User: An aspartate sits midway along a helix of my target, a DUF1330 domain-containing protein from Actinomycetota. How does this antibody Fv meet it?

Target: MTGLNVESDPLAKLVTRAGDGAIIVVNLVRLQPGKEEAHQSYLDAVGPILARHGGLPSYAGESLGTLIGEEHWDRVAITHYPSTQALHNFVTDPEFVALAPLRHDALEAGVVHVFRAP

Starting design: VH: QVELVQSGAEVKKPGESLKISCKGSGYNFADSTVGWVRQAPGKGLEWMGIILPPADLPRYSPSFQGQVTISADKSISTAYLQWSSLKASDTAMYYCARRSPGYGWTALAYWGQGTLVTVSS VL: DIALTQPASVSGSPGQSITISCTGTSSDPGLYITFSWYQQHPGKAPKLMIYERSNRRSGVSNRFSGSKSGNTASLTISGLQAEDEADYYCSSYIPSQSSWVFGGGTKLTVL

Co-folded model of the target and the binder:
């Protein structure tokens, strides 16, 4: 089940590429059938944790469908972080790590992309 | 059909403990959050907090942190709100509430009937 | 502070239209994305009337309509009837706090 956990090697590479700059994190997920409420409960648990590390949610929504390409995603969340250090502190927070089983229960697949913020 | 049924009205004295309940049916209780809302006599609605049953994880509004305990028992699809030592200012109506996919994720679509708690000496 | 401001009361005569406003007090662009409206008659639990911005709950009369502009939501009730006399609350969900915030409520009197 790739895409469900943060891996240490990709994170280290992001730190190098981003330097000290602000970042935008795009989280795309596909849900297990019937797990919409479970995923929402997971998001409720995560929201305060990412906020205390400086994460600022800017958008979350459900897919209307795929216009181009063959990938299908059910939900997106877009969060701003002041730095890759803030992202690192969030994803290594023991409280966040402890929620991994709830994430795995709700998701069929997920991908997290990291971009520079203006 | 989705339903939230709360325990009956309570009359208590200051310093007594109390645990009130909210039983959910017609949905997967174990996957869903349940929230609690207070309404003091003649006053508005106040958000108290939620319980996330999958993680057994309560989240409290700052005004209620340390004032109450929110919990759940998934085996009987029941959420709880409890006080270790009631105060007269705890006199209020208490509602449980939840969201539903059919009404968006940011609205409280289903409410219990309320539990009136009266605390007086 | 993350708050919602409503007028304390509004009144109208049967057959008229009224509007109840609900304004978010914070300028944070991640707040007040959605609004919901609840009707509460005395002694009864709140009832969801409008969710997200303008979607009516199933079974709610089309006399009730909702709208949003910026941080301000509006509930409009047309063709006022005596049974519309109730308290009305707006609410918004705050993801960073896993919380709902409610407005202070508006008492609607039908004269």
């Amino acid at each position: 089940m790739t895409g469900l956990n943060v891996e240490s090697d990709p994170l280290a590479k992001l730190v190098t590429r981003a330097g000290d700059g602000a970042i935008i994190v795009v989280n795309l997920v596909r849900l297990q059938p019937g797990k919409e409420e479970a995923h929402q409960s997971y998001l409720d648990a995560v929201g305060p944790i990412l906020a205390r590390h400086g994460g600022l949610p800017s958008y979350a929504g459900e897919s209307l469908g795929t216009l181009i390409g063959e990938e299908h995603w059910d939900r997106v969340a877009i969060t701003h972080y002041p730095s890759t250090q803030a992202l690192h502190n969030f994803v290594t927070d023991p409280e966040f790590v402890a929620l991994a089983p709830l994430r795995h229960d709700a998701l069929e697949a997920g991908v997290v992309h990291v971009f520079r913020a203006p | 059909q989705v339903e939230l049924v709360q325990s009956g009205a309570e009359v208590k004295k200051p310093g007594e403990s109390l645990k009130i309940s909210c039983k959910g049916s017609g949905y997967n209780f174990a996957d869903s959050t349940v929230g609690w809302v207070r309404q003091a006599p003649g006053k508005g609605l106040e958000w108290m907090g939620i319980i996330l049953p999958p993680a057994d994880l309560p989240r409290y509004s700052p005004s209620f942190q340390g004032q109450v305990t929110i919990s759940a028992d998934k085996s009987i699809s029941t959420a709880y709100l409890q006080w270790s030592s009631l105060k007269a200012s705890d006199t209020a109506m208490y509602y449980c509430a939840r969201r539903s996919p059919g009404y968006g994720w940011t609205a409280l679509a289903y409410w219990g009937q309320g539990t009136l708690v009266t605390v007086s000496s | 502070d993350i708050a919602l401001t409503q007028p304390a009361s509004v009144s109208g005569s049967p057959g008229q239209s009224i509007t109840i406003s609900c304004t978010g007090t914070s300028s944070d662009p991640g707040l007040y994305i959605t609004f919901s409206w609840y009707q509460q008659h005395p002694g009864k639990a709140p009832k969801l009337m409008i969710y997200e911005r303008s979607n009516r709950r199933s079974g709610v009369s089309n006399r009730f309509s909702g709208s949003k502009s910026g941080n301000t939501a509006s509930l409009t009730i047309s063709g006022l009837q005596a049974e519309d006399e109730a308290d009305y609350y707006c609410s918004s969900y705050i993801p960073s706090q896993s919380s709902w915030v409610f407005g202070g409520g508006t008492k609607l009197t039908v004269l």

Expert: That aspartate, target D44, forms a salt bridge with HC R99 and hydrogen bonds with LC Y93 and LC S98. HC and LC mark the antibody's heavy and light chains, each numbered sequentially; residues without a chain label are the target's. All structures and binding effects here, however plausible, are computed rather than measured.

User: What does HC P101→Y do as a first step?

Expert: Predicted binding is about the same. In CDR-H3, the proline rests against E37, whereas tyrosine reaches E36 and E62, apparently an even trade. The starting design remains the parent, the best so far on which each mutation is made.

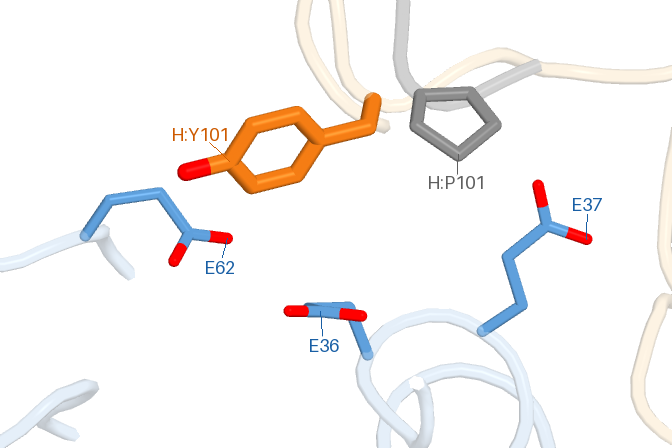
HC P101→Y, with the old side chain gray, the new one orange and target E36, E37 and E62 blue. The close-ups each come from a single predicted structure, whose polar contacts are dashed; the discussion ignores those that don't recur across predictions.

User: And HC D31→R + HC S32→L + LC P95→Y?

Expert: The modelled interface deteriorates sharply. In the parent's CDR-H1, HC D31 pairs with K35, lies against A38 and hydrogen-bonds through its backbone to S41. HC S32 grazes E37 and S41, and LC P95 in CDR-L3 grazes G47 and P48. The variant cannot be placed reliably; charge reversal or added bulk could be responsible.

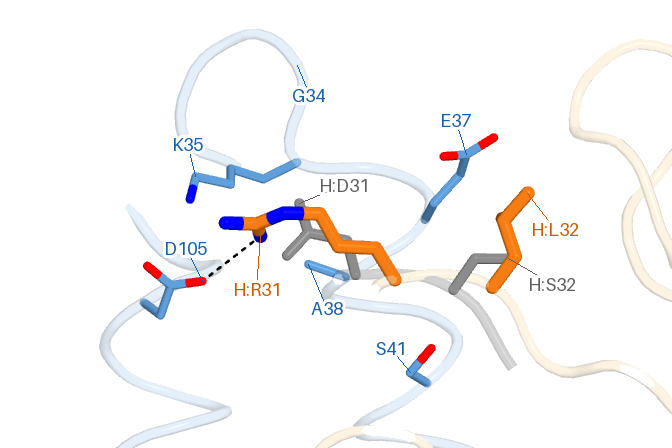
HC D31→R + HC S32→L near target K35, E37, A38, S41 and D105.

User: What about HC R99→N?

Expert: Predicted binding is far weaker. This CDR-H3 arginine lies along Q40 and pairs with D44. Asparagine is shorter and neutral, so it probably cannot replace that salt bridge, though there is no dependable model of how the variant sits.

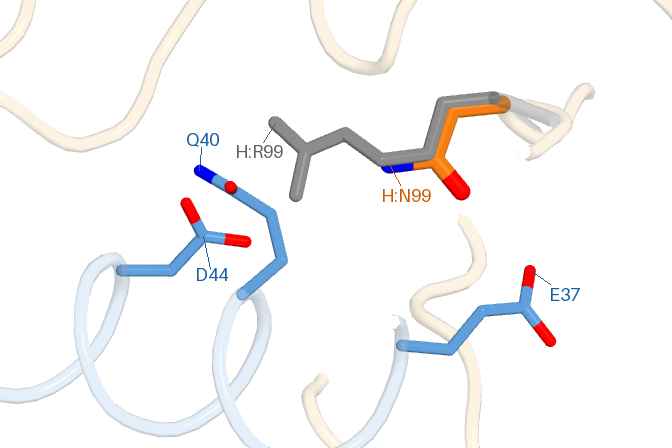
HC R99→N laid onto the parent's pose, with target E37, Q40 and D44.

User: How does HC R59→Q + HC W105→F + LC S98→R fare?

Expert: It leaves predicted binding much weaker. In the parent, HC R59 of CDR-H2 pairs with E95, hydrogen-bonds to the A45 backbone and touches P48. HC W105 of CDR-H3 covers E36, E37, Q40 and R75, while LC S98 of CDR-L3 meets the D44 backbone and P48. The variant's placement is uncertain, and no single mutation can be blamed.

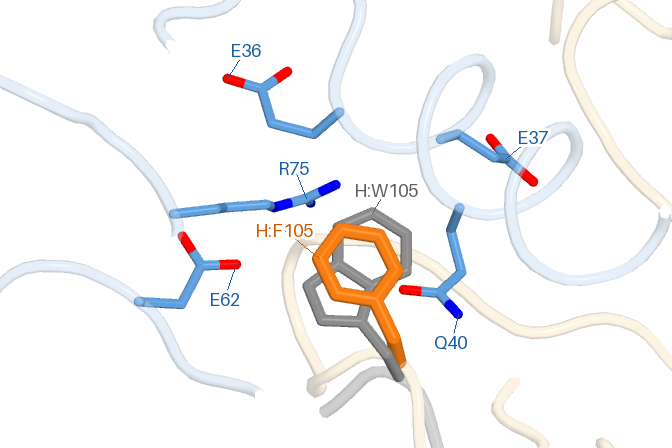
HC W105→F among target E36, E37, Q40, E62 and R75.

User: What happens with HC W105→S alone?

Expert: Predicted binding hardly changes, and the parent stays. Serine gives up the tryptophan's broad packing and its hydrogen bond to E62, only brushing Q40, while HC D31 gains contact with E37. The large ring apparently contributes less than its contacts suggest.

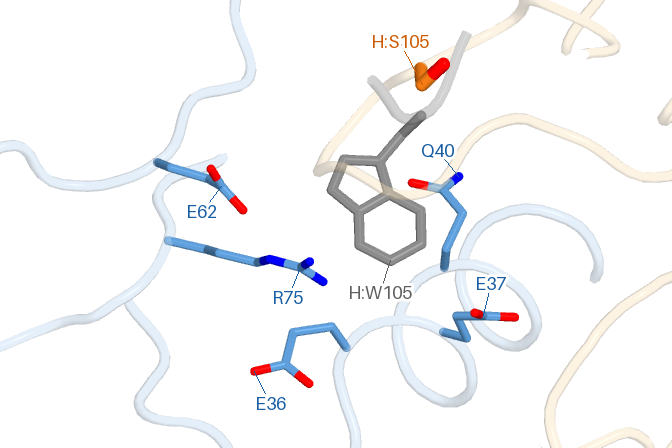
HC W105→S among target E36, E37, Q40, E62 and R75.

User: And HC P54→I?

Expert: The modelled interface improves, making this the new parent. Local contacts don't explain why: the CDR-H2 proline sits against L102, which isoleucine only skims. Elsewhere, HC T33 gains a hydrogen bond to D44, HC W105 packs against E62, LC P95 meets P57, and HC D31 is no longer near the like-charged D105. Removing a rigid proline may let the antibody settle differently.

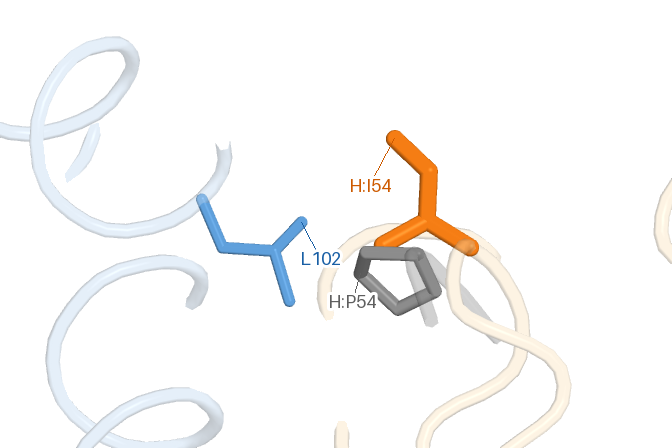
HC P54→I beside target L102.

User: What does HC L52→I do?

Expert: Predicted binding is stronger, and the mutation is carried forward. In the current parent, this CDR-H2 leucine packs only against S41; isoleucine covers D44 and A45 too, and HC D31 picks up E37. Branching nearer the backbone probably fits this face of the helix better.

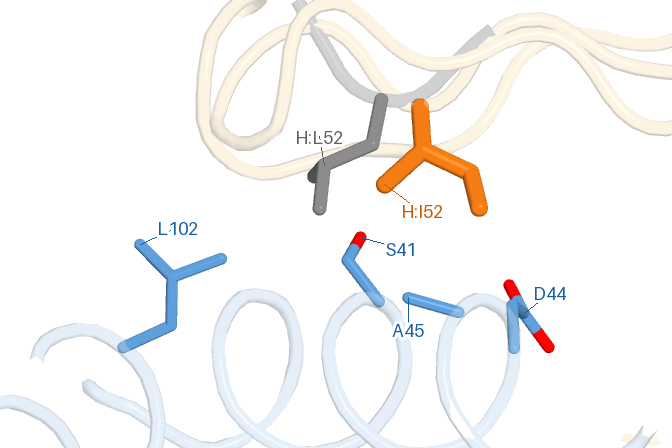
HC L52→I with target S41, D44, A45 and L102.

User: How about LC D28→N?

Expert: The modelled interface holds level, so the parent is unchanged. Charged or neutral, this CDR-L1 side chain makes only glancing contact with L56.

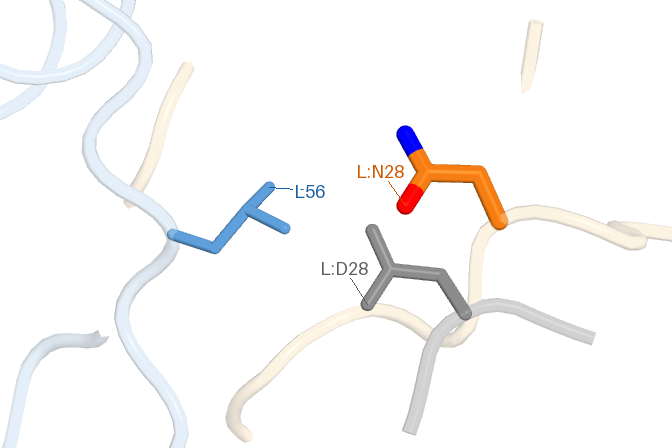
LC D28→N beside target L56.

User: And HC R59→F + HC R98→F + HC W105→L?

Expert: The modelled interface deteriorates badly. HC F59 still touches A45 and P48 but loses the hydrogen bond and the E95 salt bridge. HC F98, in CDR-H3, forfeits a salt bridge to E37, and HC L105 keeps only E36 and Q40. HC S32 also loses a hydrogen bond to E37, although HC D31 pairs with K35. Since serine is tolerated at HC 105, the lost arginines are the likelier cause, but neither is isolated.

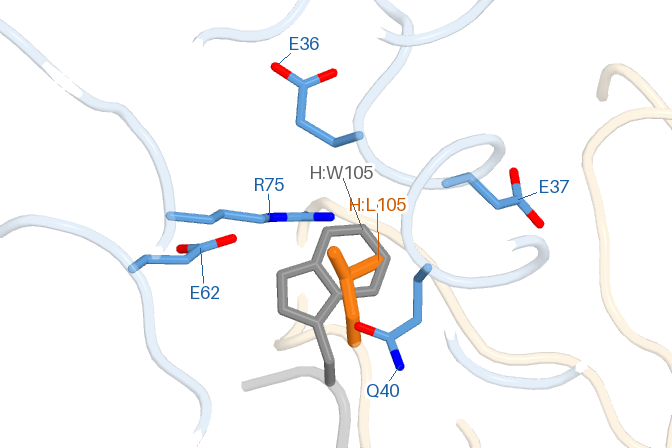
HC W105→L among target E36, E37, Q40, E62 and R75.

User: What comes of HC L57→D?

Expert: Predicted binding is weaker. The CDR-H2 leucine rests on A45, which aspartate scarcely reaches. Packing also drops away between HC R59 and P48, LC P95 and P57, and LC S98 and D44. A carboxylate probably makes a poor neighbour for alanine's methyl group and the nearby acidic E95.

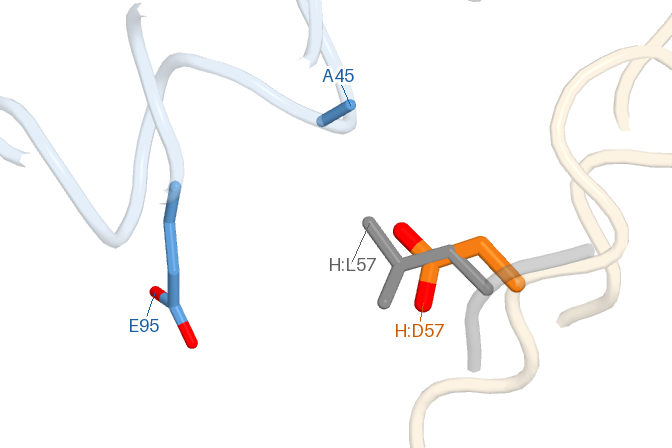
HC L57→D near target A45 and E95.

User: And HC G102→E?

Expert: This step leaves predicted binding essentially unchanged and is not kept. Neither residue at this CDR-H3 position makes lasting contact with the target.

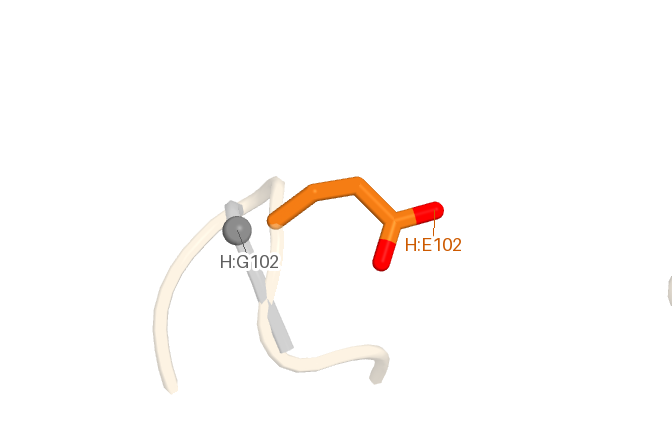
HC G102→E, with no target residue close enough to draw.

User: What about LC D28→N + LC R53→D + LC I94→D?

Expert: Together they improve the modelled interface, and all three join the parent. LC N28 now packs against L56 and hydrogen-bonds to the P57 backbone. LC Y32 gains a backbone-to-backbone hydrogen bond with S58 and contact with Y59, while HC T33 closes on D44. LC 53 in CDR-L2 and LC 94 in CDR-L3 have no persistent target contact before or after. Because LC D28→N alone makes no clear difference, one or both partners may act indirectly, perhaps by shifting the loops.

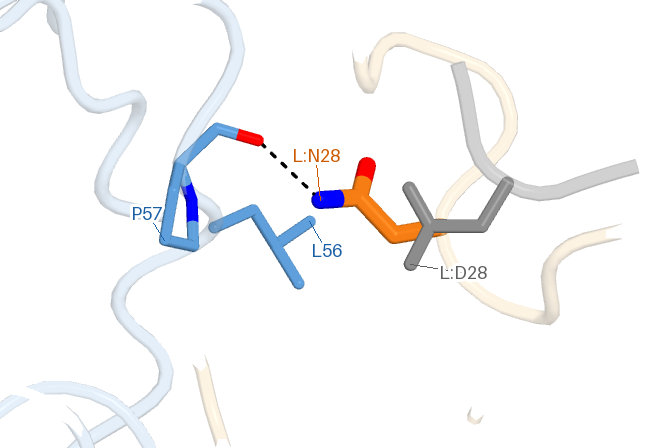
LC D28→N beside target L56 and P57.

User: How does HC Y27→L do?

Expert: Predicted binding stays about where it is, and so the parent stands. The CDR-H1 tyrosine merely brushes E37, so little seems lost when leucine fails to hold that contact.

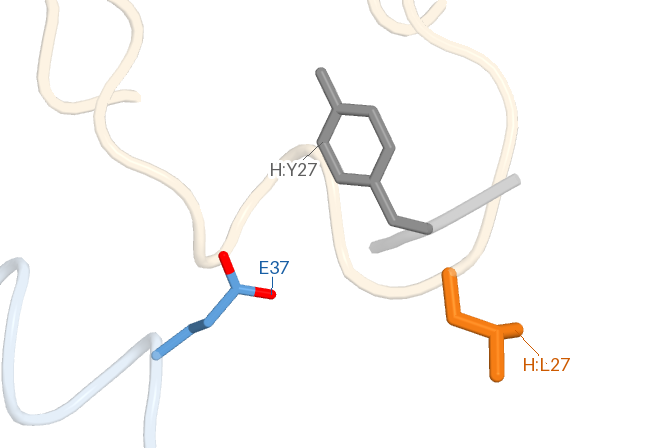
HC Y27→L near target E37.

User: And HC T33→H + HC R99→Y + HC W105→I?

Expert: Predicted binding becomes far weaker. The parent's HC T33, in CDR-H1, hydrogen-bonds to S41 and D44, HC R99 pairs with D44, and HC W105 covers the patch around Q40. No trustworthy arrangement emerges for the variant. Losing HC R99 could suffice, judging by the asparagine variant, but this step cannot separate the effects.

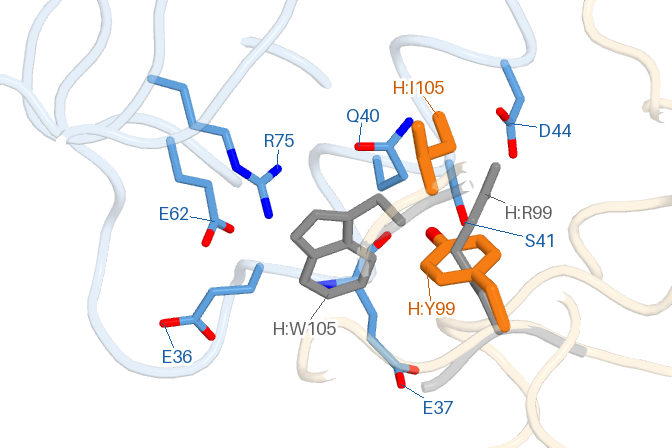
HC W105→I + HC R99→Y laid onto the parent's pose, with target E37, Q40, D44 and E62 among those drawn.

User: Which design is best overall?

Expert: The one carrying HC P54→I + HC L52→I + LC D28→N + LC R53→D + LC I94→D. Its predicted binding is far stronger than the starting design's, and its interface is modelled with confidence.

Final design: VH: QVELVQSGAEVKKPGESLKISCKGSGYNFADSTVGWVRQAPGKGLEWMGIIIPIADLPRYSPSFQGQVTISADKSISTAYLQWSSLKASDTAMYYCARRSPGYGWTALAYWGQGTLVTVSS VL: DIALTQPASVSGSPGQSITISCTGTSSNPGLYITFSWYQQHPGKAPKLMIYEDSNRRSGVSNRFSGSKSGNTASLTISGLQAEDEADYYCSSYDPSQSSWVFGGGTKLTVL

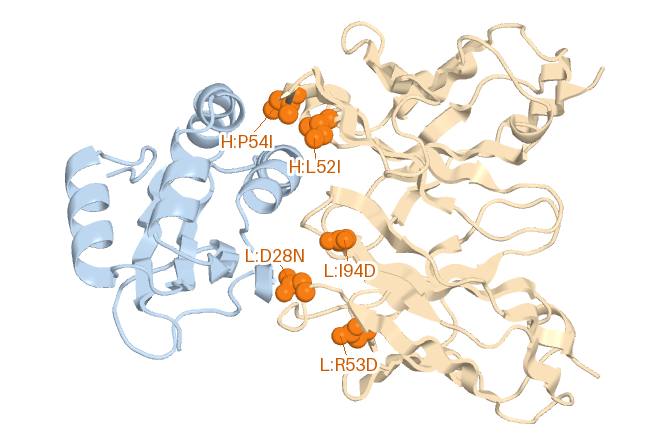
The final complex, with the target pale blue, the antibody pale orange and side chains that differ from the start as orange spheres.

User: So what does this target want from a binder?

Expert: The predictions favor arginines facing its acids: most clearly HC R99 at D44, and probably HC R59 at E95 and HC R98 at E37. Hydroxyl-bearing HC T33, LC Y93 and LC S98 complete the hydrogen bonding around D44.

They also favor aliphatic side chains in CDR-H2, with HC I52 and HC L57 around A45 and HC I54, which in the final model packs against L102. LC N28 and LC Y32 extend the interface along the strand from L56 to Y59, a gain seen only with the combined light-chain mutations. HC 27, 101, 102 and even 105 each tolerate a substitution.

The models argue against removing those arginines, placing an acid at HC 57, or enlarging HC 31, HC 32 and LC 95 together while reversing the charge at HC 31.